Engineer: Which surface does this minibinder cover on its target, an excisionase-family DNA binding domain-containing protein from Oscillospiraceae?

The target sequence is: MAKAEALYNKIFQNYPDVVGVPELMRMLSVGRQAAYQLVRSGEIRSFKVGRNIKIPKLNIIEFLISARGGNACETDHGQPPD

The starting binder is: SREVAEEIARLLRRAYEEYKRNGPREMRRIVRMARRRAERAGRAFRIQARLARIFERNPELFGAVMVVVFDQ

Predicted complex (target, then binder):
């Protein structure tokens, strides 16, 4: 099982699969400006329906996992995938 | 660089081990060290610095994520 999928099944189970900015703020304990910056910068990928920002929970989890940095399983030698 | 990324990862693993042993106080101190290291490394490590700040403020979230990263 991929690490992102394992985490998806362990945390934030009380949140729907797609959330808004208020939920992101609660999930990460960040203020409104910080939450919008994460979305606007693309660090957490999102989309809009009308004026409403929609954030897939999986994308939040991928962001959280990215903290591993350089010992990540994909790039010990820095080669990009095919 | 790879050296910086590896240093940050070692600090996070150390913080995780401290969290399991002694709870959040020392864990937060070590996560703060990782954040500062990422901040000093510049824009290439901006994401790691932001994540470390989130984990510093959220010990239970840090624990849940690091179980998957390090023990799965």

Analyst: It covers a hydrophobic patch formed by target Leu7, Phe12, Leu28, Val30, Phe63, Leu64 and Ala67, along with the polar Lys3, Ser29, Glu43 and Arg68. Binder helices 3 and 4 supply most of the contacts. Every structure and binding outcome here is a computer prediction, and none is measured.

Engineer: What does A64G+F70Y do in helix 4?

Analyst: It is expected to reduce affinity sharply. Binder Ala64 only grazes target Leu7 and Ile11, binder Phe70 has no lasting contact, and the mutant cannot be placed reliably. Glycine may loosen the helix, though the two effects cannot be separated.

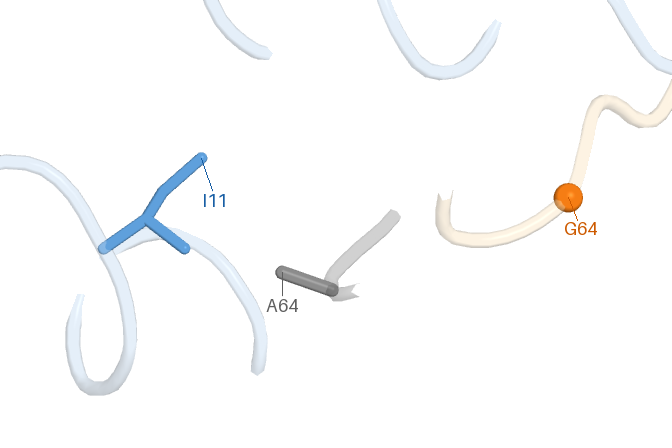
A64G is overlaid on the earlier pose near target Ile11, with the old side chain gray, the new one orange and the target blue. These views use one predicted model apiece and draw its polar contacts as dashes; the discussion ignores those that don't recur across predictions.

Engineer: And A9M+V67A?

Analyst: The predicted effect is strongly positive, making this the best design so far. In helix 1, binder Met9 rests against target Arg68, which alanine hardly reaches. In helix 4, binder Ala67 gives up valine's faint contact with target Lys10. Methionine's reach plausibly helps, but either replacement could be responsible.

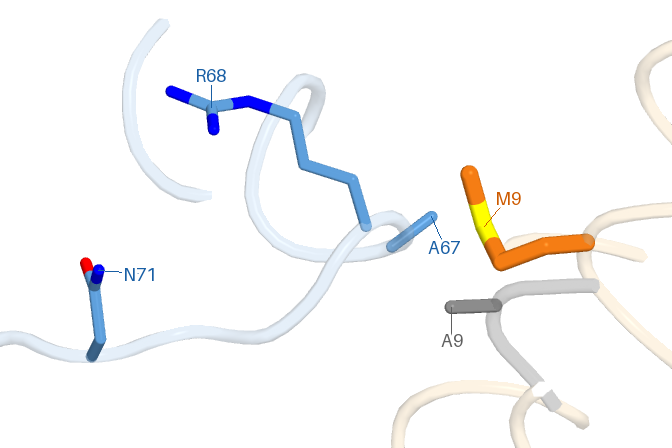
A9M is shown with target Ala67, Arg68 and Asn71.

Engineer: Building on that, what about I54V+A64Y?

Analyst: Predicted affinity falls steeply. Binder Ile54, in helix 3, lies against target Leu28, Val30 and Phe63, whereas the shorter valine keeps only Leu28. Binder Tyr64 meets target Lys10 and Ile11, and the binder shifts. Lost hydrophobic packing or added bulk could explain it.

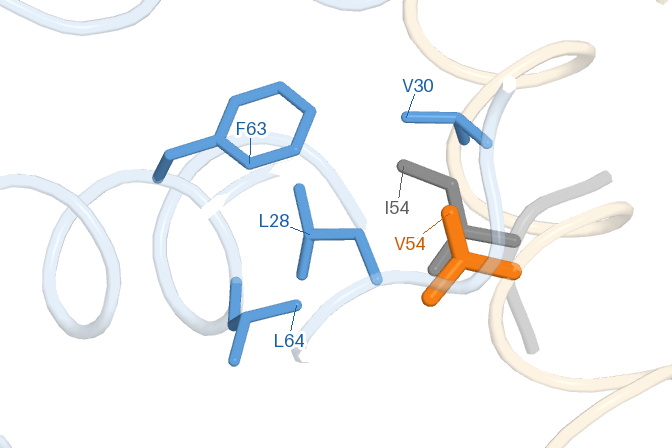
I54V appears with target Leu28, Val30, Phe63 and Leu64.

Engineer: How does I54M+N58Q fare?

Analyst: Its predicted effect is strongly negative. Binder Asn58, in the loop after helix 3, hydrogen-bonds to target Ser29 and the Leu28 backbone. The mutant has no dependable pose, but longer, more flexible side chains may fit this corner poorly.

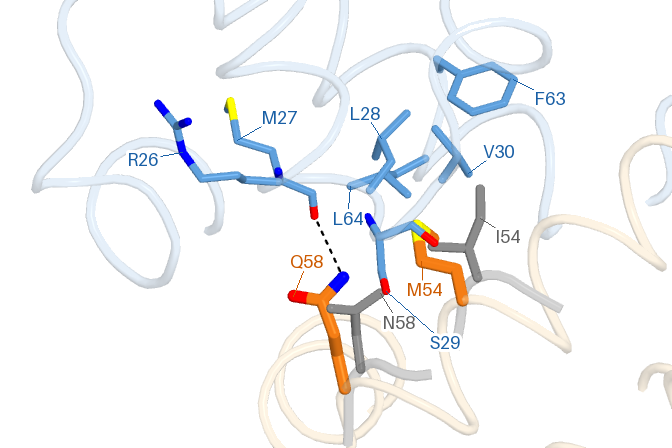
I54M+N58Q is shown with target residues including Leu28, Ser29, Val30 and Phe63.

Engineer: What about A44R+V65I?

Analyst: A large loss of affinity is expected. Binder Val65, in helix 4, nestles against target Leu7, Leu64 and Ile65; isoleucine loses the last of these and the pose moves. Binder Arg44 brushes target Gln79 from a loop position previously without steady contact. The extra bulk in helix 4 may displace the binder.

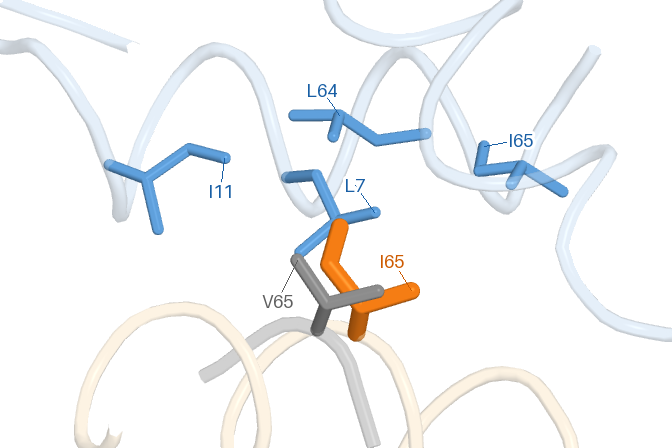
V65I appears with target Leu7, Ile11, Leu64 and Ile65.

Engineer: And V68D alone?

Analyst: It is expected to reduce affinity greatly. Binder Val68, in helix 4, contacts target Leu7 and Lys3, with a backbone hydrogen bond to the lysine. No trustworthy pose emerges with aspartate, probably because burying a charge against leucine is costly.

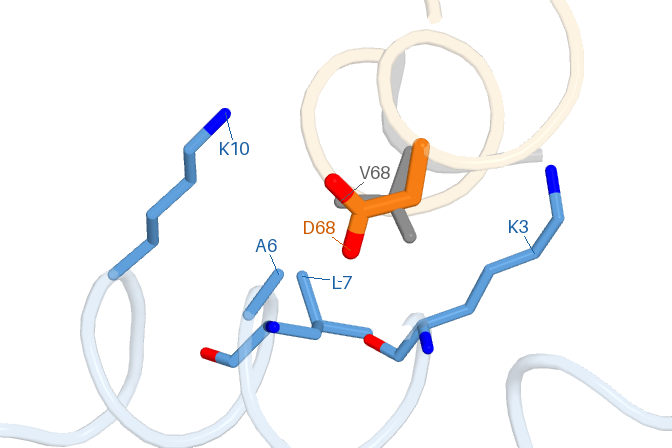
V68D is overlaid on the earlier pose with target Lys3, Ala6, Leu7 and Lys10.

Engineer: What happens with N58Y+V69I?

Analyst: The predicted effect is very negative. Binder Val69, in helix 4, touches target Ile65 and Arg68, but the mutant's placement is uncertain. A bulky tyrosine may be unable to reproduce binder Asn58's hydrogen bonds, although this pair cannot establish that.

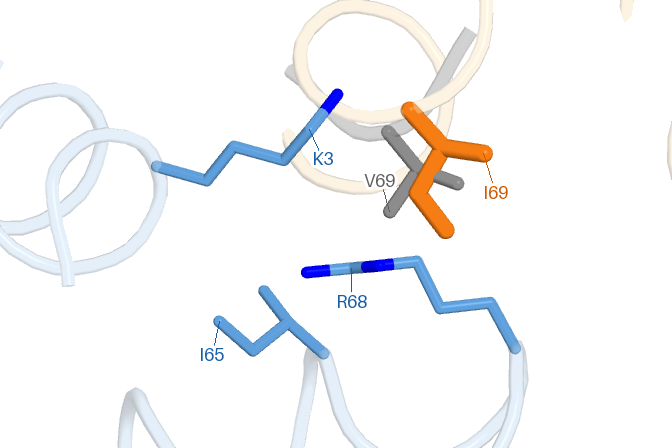
V69I is overlaid on the earlier pose with target Lys3, Ile65 and Arg68.

Engineer: How about R43I?

Analyst: That is expected to reduce affinity. Neither side chain at this binder loop position holds a steady target contact, so the contacts leave the loss unexplained.

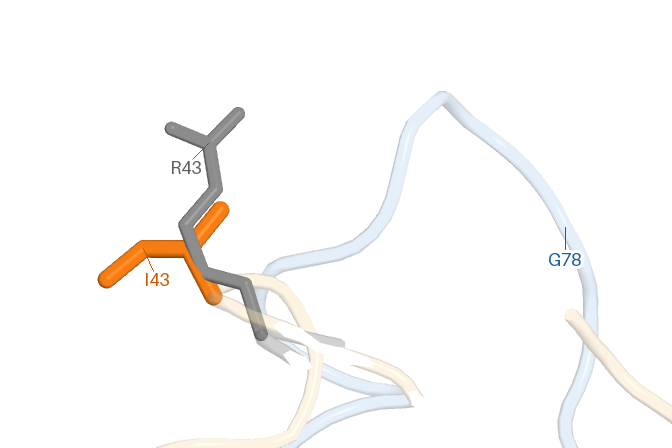
R43I is shown with target Gly78.

Engineer: And E6R+V69I?

Analyst: This pair is expected to enhance affinity, and both replacements carry forward. Binder Ile69 keeps valine's packing against target Ile65 and Arg68 but loses its backbone hydrogen bond to target Lys3. Binder position 6, in helix 1, has no stable contact either way. Added hydrophobic surface or altered charge might help. The result also points toward N58Y in the earlier pairing's loss.

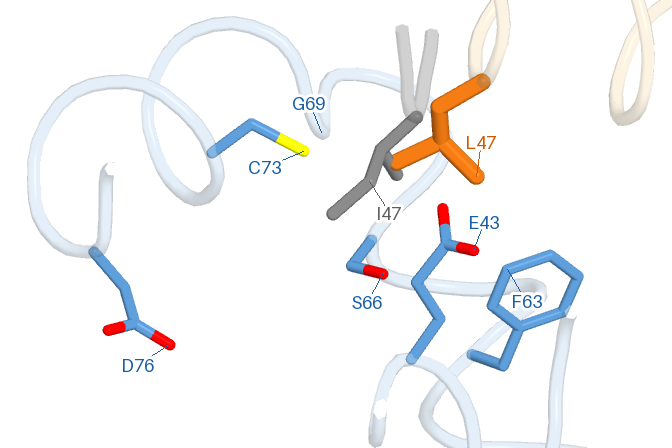
I47L is shown with target Glu43, Phe63 and Ser66.

Engineer: Stepping back to the mutant that precedes E6R+V69I, how does I47L+L61A compare with the design carrying only A9M+V67A?

Analyst: Predicted affinity drops sharply, and no reliable pose remains. Binder Ile47, in helix 3, originally leans on target Glu43, and binder Leu61, in helix 4, on target Phe12 and Leu64. Alanine could leave a hydrophobic gap, though its effect is not isolated. That pair is dropped, and the E6R+V69I mutant that follows it becomes the best design so far.

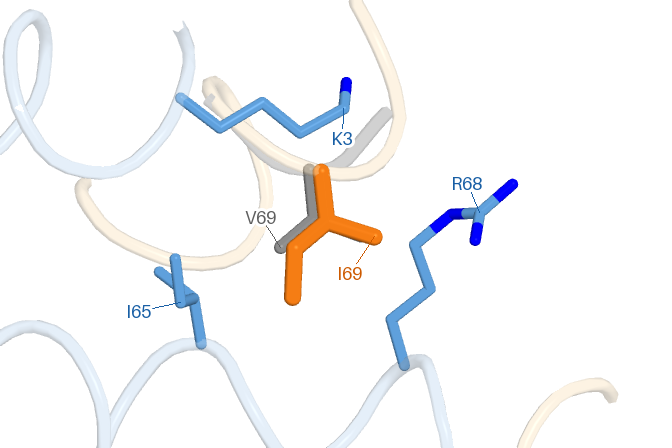
V69I appears with target Lys3, Ile65 and Arg68.

Engineer: From there, what does I69E do?

Analyst: Its predicted effect is strongly negative. Binder Glu69 retains the packing and forms salt bridges with target Lys3 and Arg68, yet binder Val68 loses its backbone hydrogen bond to that lysine. The new charge pairs may not repay the cost of stripping water from glutamate.

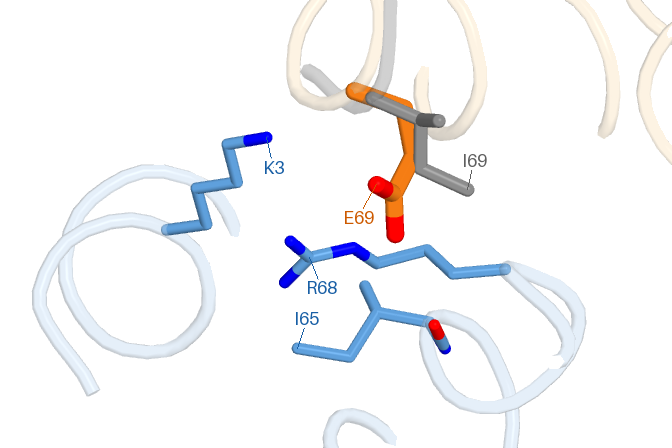
I69E is shown with target Lys3, Ile65 and Arg68.

Engineer: What about R46K+R50Q in helix 3?

Analyst: Predicted affinity is about unchanged, so neither is kept. Binder Arg50 touches target Leu38 and forms a salt bridge with target Glu43; glutamine offers a hydrogen bond to that glutamate. Binder position 46 trades a glancing contact with target Glu43 for one with Gln37. The pose shifts, bringing binder Phe55 against target Ala67, which may compensate.

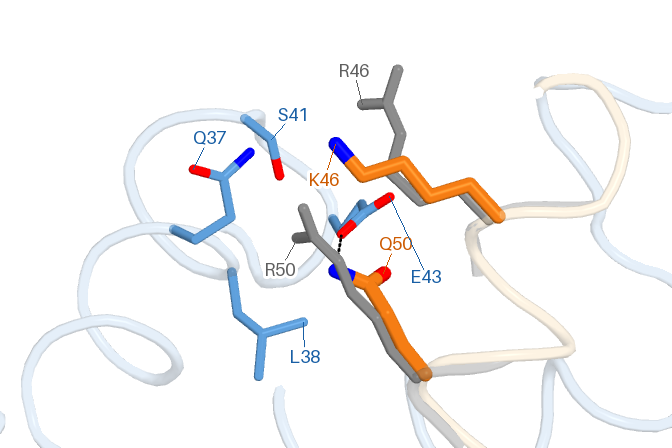
R46K+R50Q appears with target Gln37, Leu38, Ser41 and Glu43.

Engineer: And I47R+F55W, in the same helix?

Analyst: The predicted effect is neutral, and the best design so far stands. Binder Arg47 exchanges packing against target Glu43 for a hydrogen bond to target Ser66. Binder Trp55 meets target Leu64 as phenylalanine does, suggesting either ring can serve.

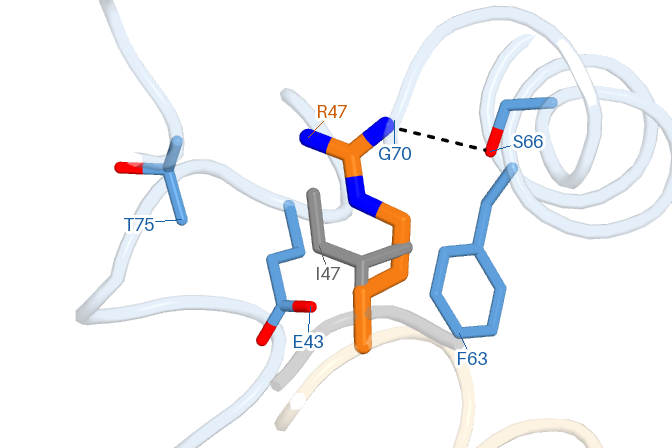
I47R is shown with target residues including Glu43, Phe63 and Ser66.

Engineer: What does L12W do?

Analyst: It is expected to enhance affinity and is kept. In helix 1, binder Leu12 scarcely reaches target Ala67, while tryptophan covers it and hydrogen-bonds to its backbone, a likely source of the gain. Binder Ile47, Gln48 and Phe55 also gain contacts with target Phe63, Ser66 and Ala67, respectively, although some packing against target Phe12, Leu64 and Ile65 is lost.

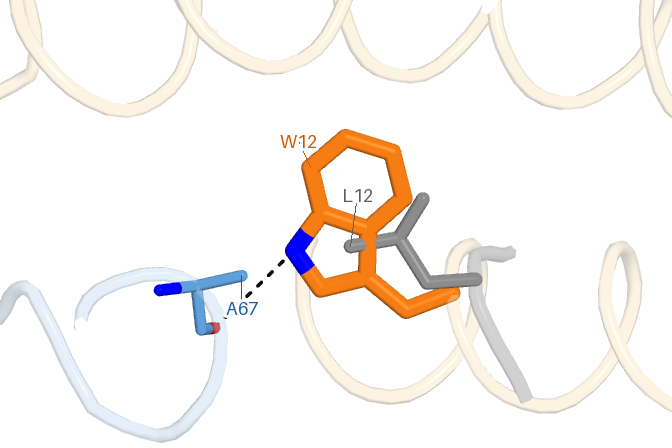
L12W appears with target Ala67.

Engineer: How about M9R+Q48F?

Analyst: Little change in affinity is predicted, and neither carries forward. Binder Arg9 replaces packing against target Arg68 with a hydrogen bond to its backbone. In helix 3, binder Phe48 loses glutamine's bond to the target Ser66 backbone but touches target Ala67 and Gly69. These trades may cancel, even with binder Arg46's salt bridge gone.

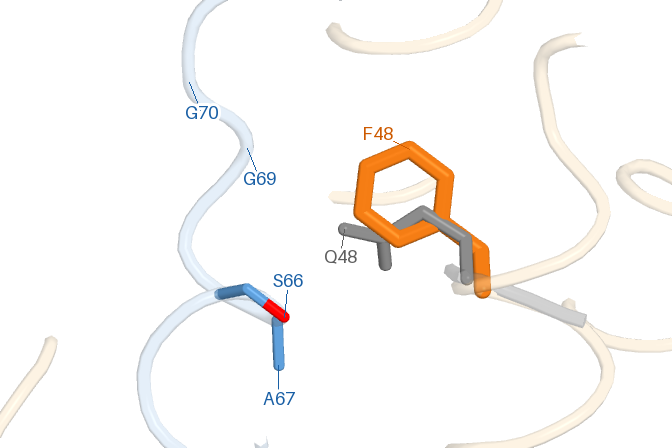
Q48F is shown with target Ser66, Ala67, Gly69 and Gly70.

Engineer: And R46Q+A67Y?

Analyst: A large negative effect is predicted. Binder Gln46 merely grazes target Glu43, arginine's salt-bridge partner, while binder Tyr67 presses against target Lys10, which alanine only skims. Binder Arg50 also leaves target Leu38. Since the previous mutant tolerates losing that bridge, tyrosine's bulk is a reasonable suspect.

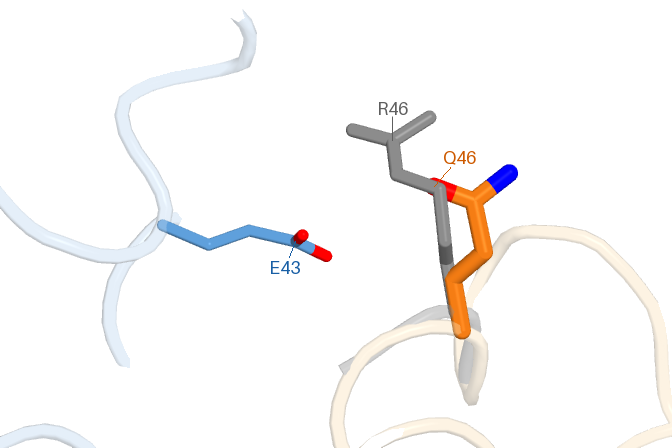
R46Q appears with target Glu43.

Engineer: What about Q48M+I69V?

Analyst: It is expected to reduce affinity substantially. Binder Met48 keeps target Ala67 but lacks the hydrogen bond to target Ser66, and binder Val69 keeps target Arg68 but loses Ala67. Some packing against target Leu7, Leu38 and Phe63 also disappears. Phenylalanine forgoes the same bond without a net loss, so the shorter valine or the wider rearrangement may matter more.

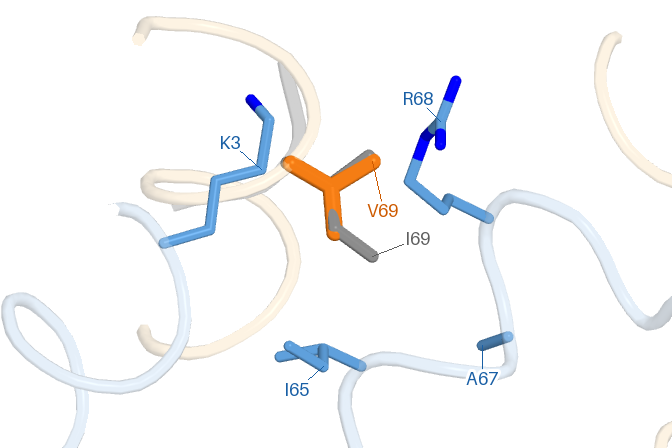
I69V is shown with target Lys3, Ile65, Ala67 and Arg68.

Engineer: Which design comes out best overall?

Analyst: The one carrying E6R+A9M+L12W+V67A+V69I, with a confidently modelled interface and much higher predicted affinity than the start.

Its sequence is: SREVAREIMRLWRRAYEEYKRNGPREMRRIVRMARRRAERAGRAFRIQARLARIFERNPELFGAVMAVIFDQ

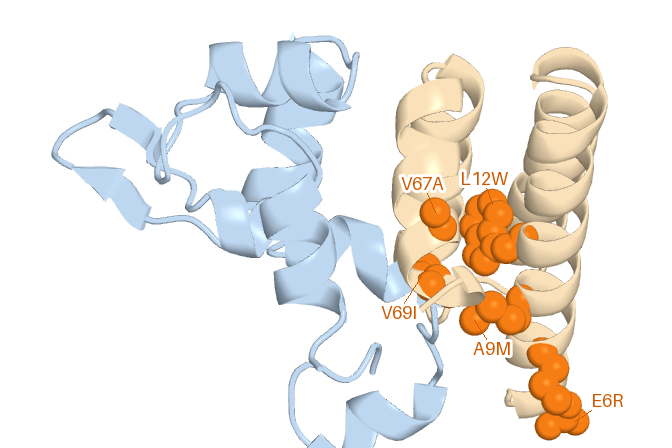
The whole complex shows the target in pale blue and the binder in pale orange, with side chains that differ from the start as orange spheres.

Engineer: What does this target want from a binder?

Analyst: The predictions favor a closely fitted hydrophobic core: binder Leu51 and Ile54 against target Phe63, and binder Leu61, Val65 and Val68 across target Leu64 and Leu7. Around target Ala67 and Arg68, they favor tryptophan at binder position 12 and, on evidence from paired replacements, isoleucine at 69 and a long side chain at 9.

At the polar edges, binder Asn58 bonds to target Ser29, while binder Arg46 and Arg50 pair with target Glu43 but allow some substitution. The predictions disfavor acidic residues at binder positions 68 and 69, and isoleucine at 43. Less certainly, they argue against altering binder Ile54, Asn58 or Ala64, shrinking Leu61, or enlarging Val65 or Ala67.